# Side-chain changes in a minibinder against an EthD domain-containing protein

The target is an EthD domain-containing protein from Pseudomonadota.

Target sequence: MLAFCAYYEGQVKGSEAEFDAYIQEVHLPLVAKYPKLQQLRFLKGMTREGLPPKFYLTFELFFKDWDDFEVAKISAERQLAVEDALKLEAMFDGKIHHVVYEMQDIPVAE

Starting binder, 66 residues: NPNESIPALTERIRQGIRLSVMQENITDREGAYLEGVLDVLGARRDRAGLEELAAEVFEILLKWSV

Structure prediction before any mutation:
């Protein structure tokens, strides 16, 4: 299993509520259409012990393997999401870091 | 695309360059170079050059964008 993660380090230029709504209601529904995508997670950074989060938000895309990742990467669905991402540049000031992980689920105690 | 004004096309390319830097698909230095090229093409109103640059920037975005 692969986890393709994007980490938004920085701050929203305008309204956080509008940015968060745009991400969840417009951008991520496009990402959710990627072929072979098994799961899509949105993670909102939270204040902890009075400290702001290191990342404002994170996206996590899960694929079975590299072949499925490549199918999504070159897809028409992804091209539409990349075009929509131009709007996000206007709303966010910072860096978007990308990491691909090899992922294994670790059983937890019942 | 045929109805897109030169100012609108220029702004879309600039956003693409800046997004490419933000996503770490290109360096800050590479981004500054491309914005310099964009400024020259825009000042010349060179639509063919702008369309070619738009395609190049979109290919960069396709490498890593989520």
């Amino acid at each position: 299993m692969l986890a393709f993660c994007a980490y938004y380090e920085g701050q929203v230029k305008g309204s956080e509520a509008e940015f968060d709504a745009y991400i969840q209601e417009v951008h991520l529904p496009l990402v959710a259409k990627y072929p072979k995508l098994q799961q899509l997670r949105f993670l909102k950074g939270m204040t902890r012990e009075g400290l702001p989060p290191k990342f404002y938000l994170t996206f996590e895309l899960f694929f079975k393997d590299w072949d499925d990742f490549e199918v999504a990467k070159i897809s028409a669905e992804r091209q539409l999401a990349v075009e929509d991402a131009l709007k996000l540049e206007a709303m966010f000031d910072g860096k978007i870091h990308h990491v691909v992980y090899e992922m294994q689920d670790i059983p937890v105690a019942e | 695309n045929p109805n897109e004004s030169i100012p609108a096309l220029t702004e879309r390319i600039r956003q693409g360059i800046r997004l490419s830097v933000m996503q770490e698909n290109i360096t800050d230095r590479e981004g500054a170079y491309l914005e310099g090229v964009l400024d020259v093409l825009g000042a010349r109103r060179d639509r063919a050059g702008l369309e070619e640059l738009a395609a190049e920037v979109f290919e960069i975005l396709l490498k890593w964008s989520v």

All structures and binding effects described here come from computational prediction, not from experiment.

## E24→D and L62→I

With E24→D in the loop after helix 1 and L62→I in helix 3, predicted binding is weaker than for the starting design. The shorter D24 trades a hydrogen bond to target H97 for a salt bridge with K95. I62 keeps the backbone hydrogen bond to target R78 but loses leucine's contact with V82. Either loss could be responsible.

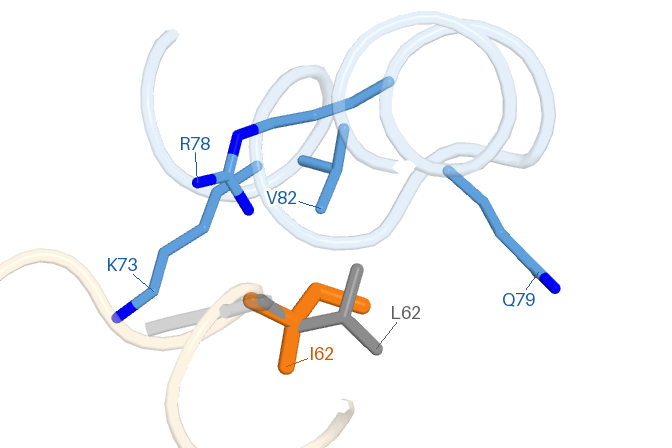
L62→I near target K73, R78, Q79 and V82, with the old side chain in gray, the new one in orange and target residues in blue. Only one of the repeated predictions is pictured each time, with dashes for its possible hydrogen bonds; the discussion ignores those that don't recur across predictions.

## E24→P and K63→E

E24→P, paired with K63→E in the C-terminal loop, gives a poorer predicted binder. Proline cannot make the side-chain hydrogen bond to target H97 and only grazes I96. Position 63 is peripheral with either charge. Both variants that replace E24 lose the H97 bond, although neither isolates its value.

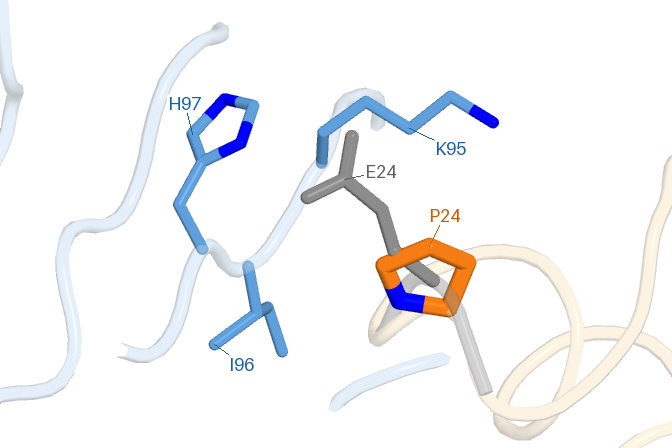
E24→P beside target K95, I96 and H97.

## R18→T and L62→A

The modelled interaction gets weaker when R18→T in helix 1 accompanies L62→A. Threonine still meets target E89 but has no charge to complement it. Alanine retains the backbone bond to target R78 and, like isoleucine, loses V82. The starting design remains the running best.

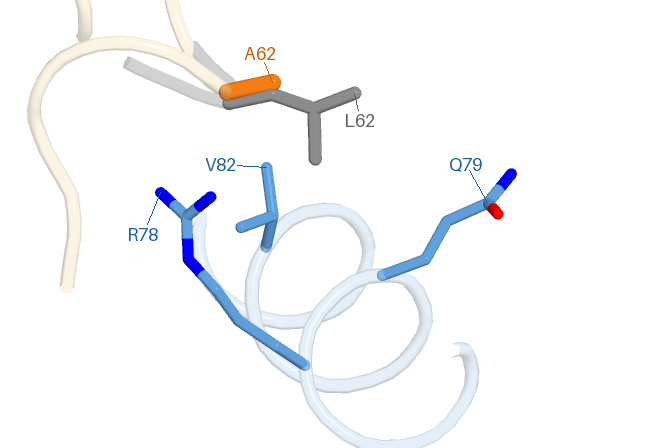
L62→A with target R78, Q79 and V82.

## V66→F

At the binder's C-terminus, V66→F is predicted to be tolerated, with essentially no effect. Valine lies against target F4 and L61, whereas the larger ring contacts only F4, so the added bulk seems to gain nothing in this pose. The change is not kept.

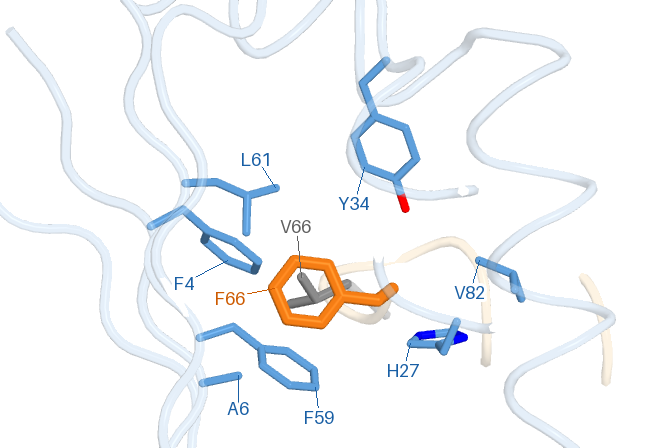
V66→F among target F4, A6, H27, Y34, F59, L61 and V82.

## R18→P and S65→A

Together, R18→P and the C-terminal loop change S65→A are predicted to be severely damaging, and the binder can no longer be placed reliably. R18 had contacted target E89, and S65 had bonded to R78 through the backbone. Proline may disrupt helix 1, since it lacks a backbone NH, but the changes are not tested separately.

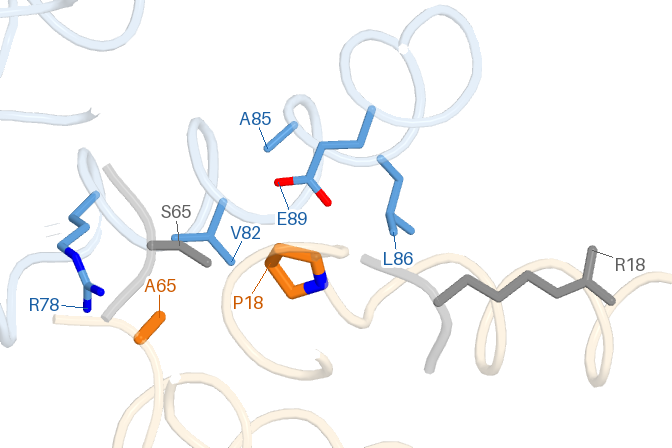
S65→A and R18→P, with target R78, V82, A85, L86 and E89.

## M22→V

M22→V, in helix 1, makes a far poorer predicted binder, whose position on the target is uncertain. Methionine reaches target E89, F92, K95 and I96 while its backbone pairs with that of I96. Short, β-branched valine probably cannot span this site, and it is also less suited to a helix.

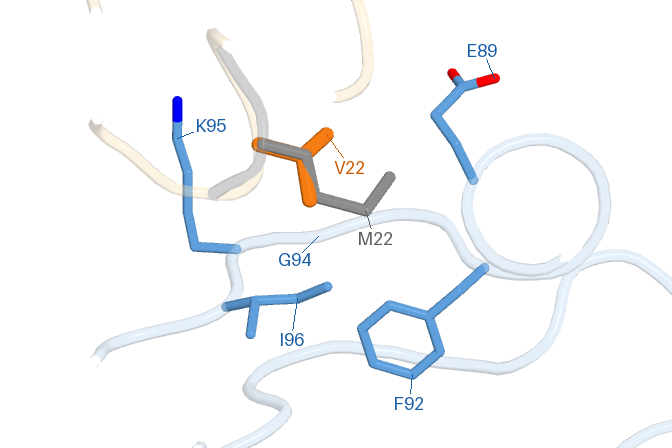
M22→V near target E89, F92, G94, K95 and I96.

## R18→Y and V66→A

Predicted binding is weaker for the variant combining R18→Y and V66→A. Tyrosine stays against target E89 and adds a hydrogen bond to D93, but gives up the positive charge. Alanine leaves target F4 and L61 and only brushes H98. Binder W64 gains contacts with target F69, K73 and R78, apparently without offsetting the losses.

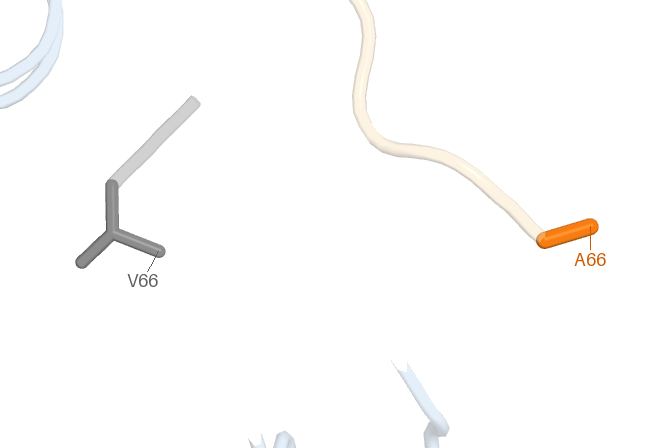
V66→A, with the old binder laid onto the new pose and no target residue near enough to draw.

## S20→A

S20→A, in helix 1, is predicted to be advantageous and gives a new running best. Neither side chain makes lasting contact with the target, so the effect is presumably indirect, perhaps through alanine's stronger preference for helices. The C-terminal loop also rearranges: binder W64 settles against target Y34, F63 and F69, while V66 leaves F4.

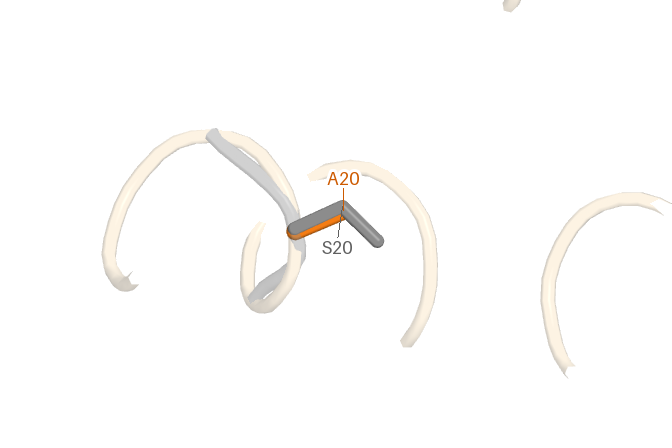
S20→A, with no target residue within drawing range.

## Q23→W and V66→F

Adding Q23→W in helix 1 and V66→F makes the modelled interaction stronger, and both are carried forward. W23 preserves the backbone hydrogen bond to target H98 and spreads its indole over nonpolar V82, A85 and I96. F66 adds target F4 and H98 to valine's contact with V100. V66→F alone was neutral, but that was before S20→A, so the gain cannot be assigned to tryptophan alone.

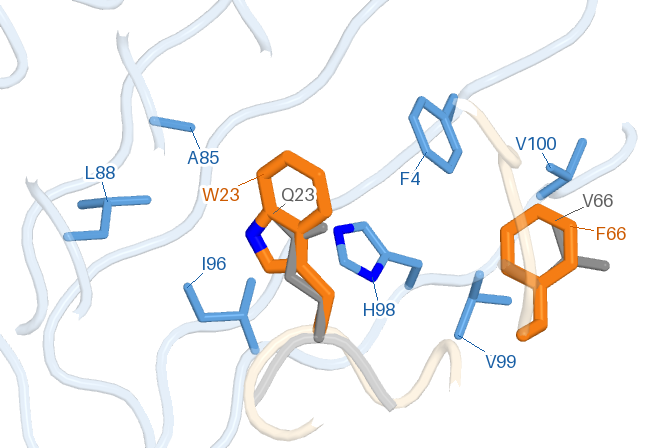
Q23→W and V66→F, with target F4, A85, L88, I96, H98, V99 and V100.

## R18→Y

Introduced alone into the running best, R18→Y makes predicted binding much weaker. In this background, arginine forms a salt bridge with target E89. Tyrosine keeps the contact but cannot pair charges, which suggests that this spot needs a cation more than bulk.

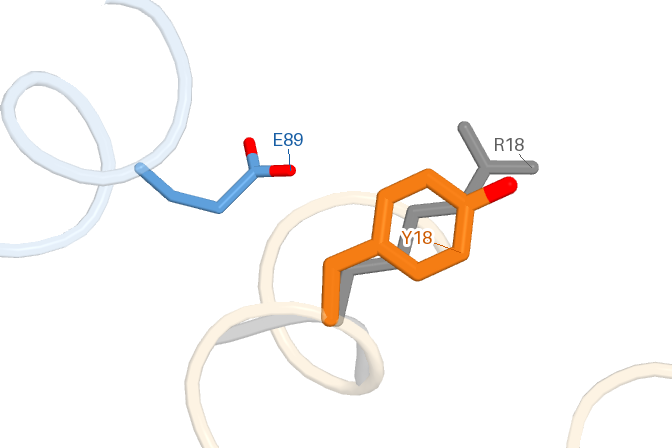
R18→Y opposite target E89.

## M22→K

The M22→K variant is a poorer predicted binder. Lysine keeps the backbone pairing with target I96 and adds a salt bridge to E89 and hydrogen bonds to the backbone of E89 and F92. However, it loses methionine's packing against F92, K95 and I96 and brings its charge close to target K13. The new polar bonds seem not to repay these costs.

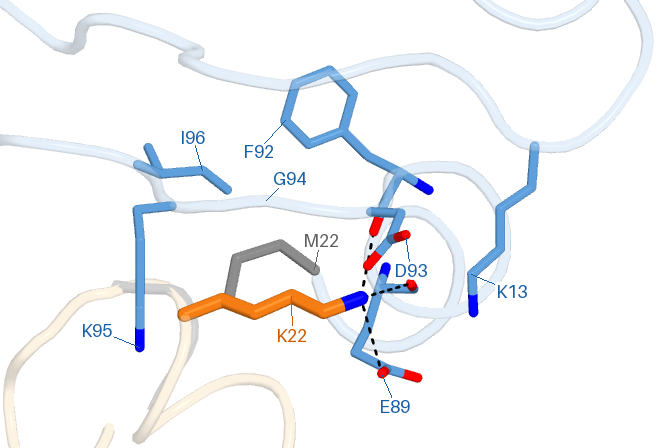
M22→K among target K13, E89, F92, D93, G94, K95 and I96.

## L19→Q and M22→T

With L19→Q and M22→T, both in helix 1, the modelled interaction gets far weaker and no dependable binding arrangement emerges. L19 had covered target A85, L86 and L88, a nonpolar patch ill suited to glutamine. Threonine is short and β-branched like valine, so the change at position 22 might suffice to explain the result.

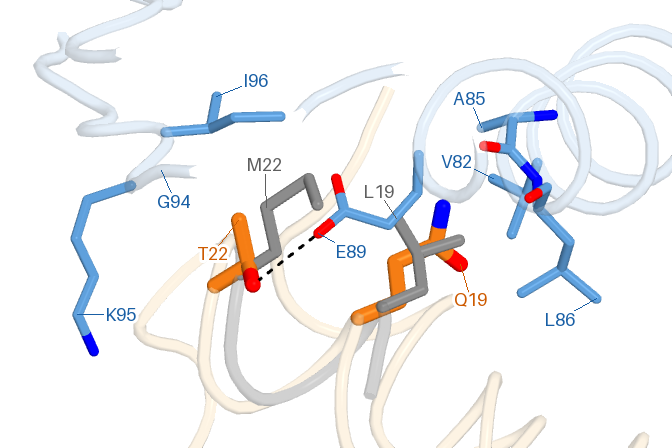
M22→T and L19→Q, with target V82, A85, L86, E89, G94, K95 and I96.

## K63→R and S65→D

K63→R and S65→D, both in the C-terminal loop, yield a better predicted binder that becomes the running best. Serine had only skimmed target H98, whereas aspartate forms a salt bridge with K73. R63 loses the backbone bond to target R78, and binder W64 gains contact with A72. The charge pair is a plausible cause, though the changes arrive together.

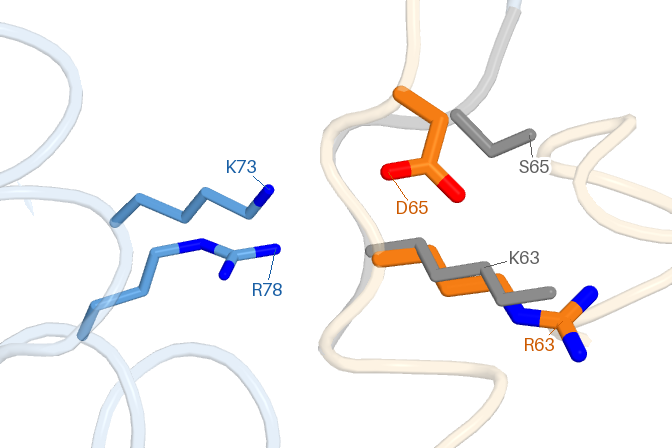
K63→R and S65→D near target K73 and R78.

## V21→I

Predicted binding is about the same after V21→I in helix 1. Both side chains sit at the interface edge, only just reaching target K95, so the extra carbon probably has little to act on. The running best keeps valine.

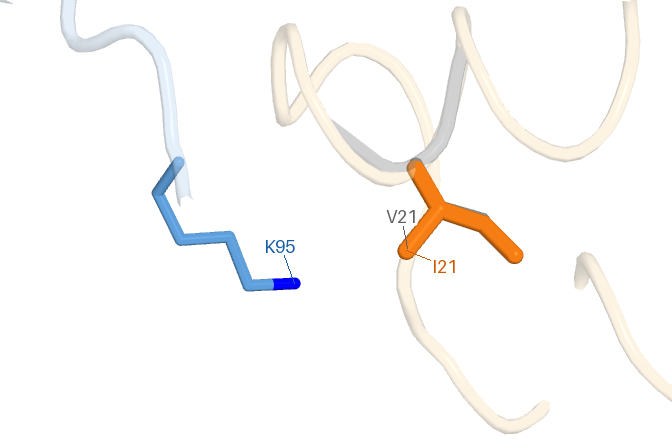
V21→I next to target K95.

## V21→I and D65→S

Combining V21→I with D65→S is predicted to be strongly damaging. Serine loses the salt bridge to target K73 and finds no replacement. Farther away, binder E24 loses packing against target H97, and binder D28 loses its salt bridge with K95. Because V21→I alone was neutral, the result points to D65, although the contacts do not explain why serine costs so much more here than it appeared to earlier.

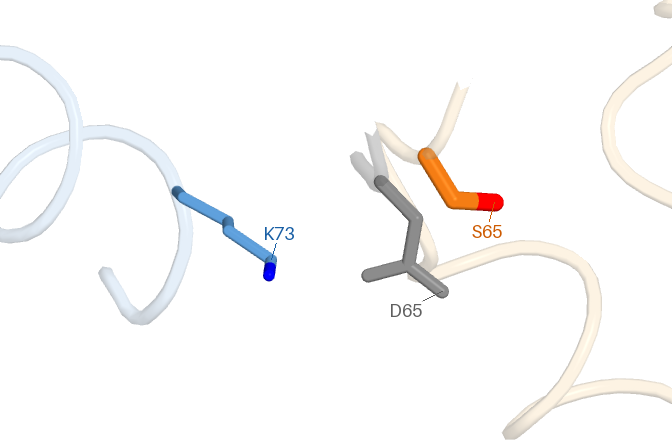
D65→S beside target K73.

## W64→Q

W64→Q, in the C-terminal loop, leaves a much poorer predicted binder. Tryptophan occupies a largely aromatic pocket formed by target F4, Y34, L61, F63, F69 and A72, bordered by K73 and R78. Glutamine makes only a backbone bond to R78 and a contact with H98. Vacating this hydrophobic pocket is the likely cause.

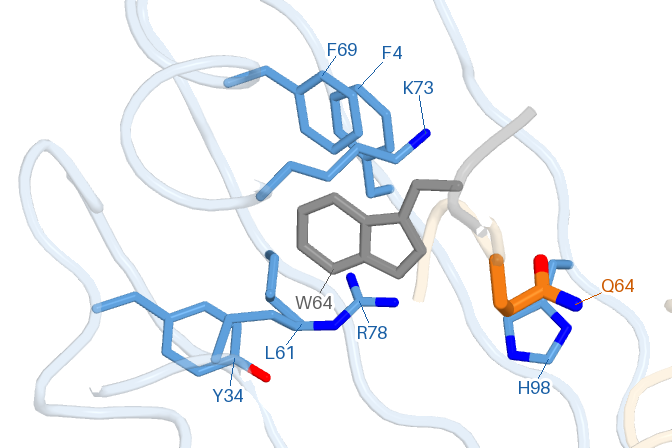
W64→Q among target F4, Y34, L61, F69, K73, R78 and H98.

## L61→K and L62→F

When binder helix 3 carries L61→K and L62→F, predicted binding is far weaker. K61 gains a backbone bond to target R78 and a contact with V82, but places a positive charge near that arginine. F62 shifts from target V82 toward R78, and binder F58 loses V82 and E83. Charge repulsion and disturbed packing may both contribute.

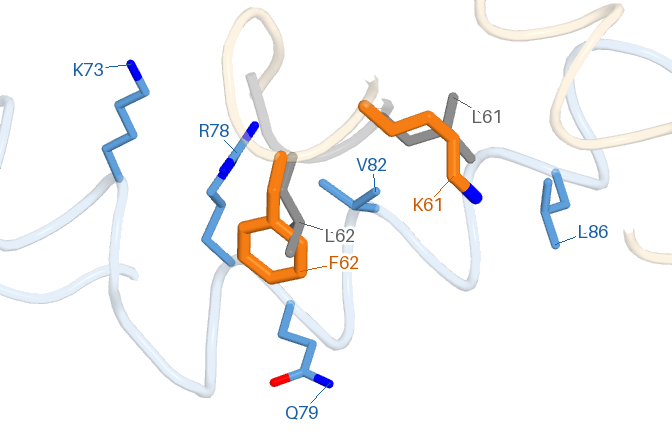
L62→F and L61→K, with target K73, R78, Q79, V82 and L86.

## The final design and the target's preferences

The overall best design carries S20→A, Q23→W, K63→R, S65→D and V66→F. It is a far better predicted binder than the starting design, and its interface is modelled with confidence.

Final sequence: NPNESIPALTERIRQGIRLAVMWENITDREGAYLEGVLDVLGARRDRAGLEELAAEVFEILLRWDF

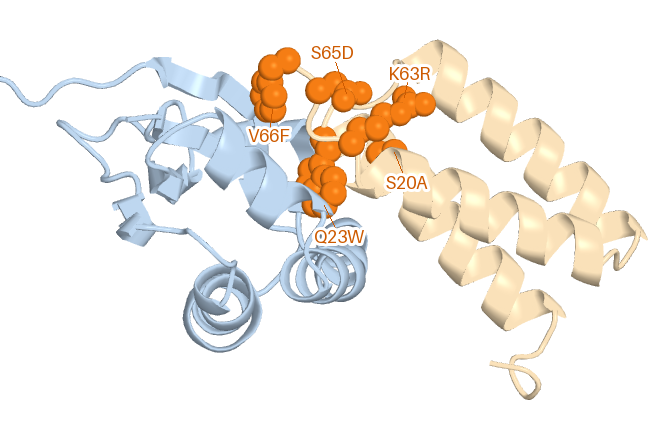
The final complex, with the target in pale blue, the binder in pale orange and the side chains that differ from the start as orange spheres.

The predictions favor two hydrophobic anchoring regions. In binder helix 1, position 22 needs a long, unbranched, nonpolar side chain such as methionine against target F92, K95 and I96. Beside it, L19 and W23 cover the patch around target A85, and backbone hydrogen bonds tie the helix to I96 and H98. At the C-terminus, position 64 needs a large aromatic for the pocket around target Y34, F63 and F69, while F66 covers target F4 and V100. Leucine at position 62 maintains contact with target V82.

Around these anchors, the predictions favor complementary charges: arginine at binder position 18 facing target E89, and aspartate at 65 facing K73. The final model also retains binder E24 against target H97 and D28 against K95, and alanine is preferred to serine at position 20. The changes to avoid are short or charged side chains at 22, a small polar one at 64 and loss of charge at 18 or 65. On the less certain evidence of paired changes, the predictions also disfavor proline in helix 1 and replacement of L19, E24, L61 or L62 in the binder.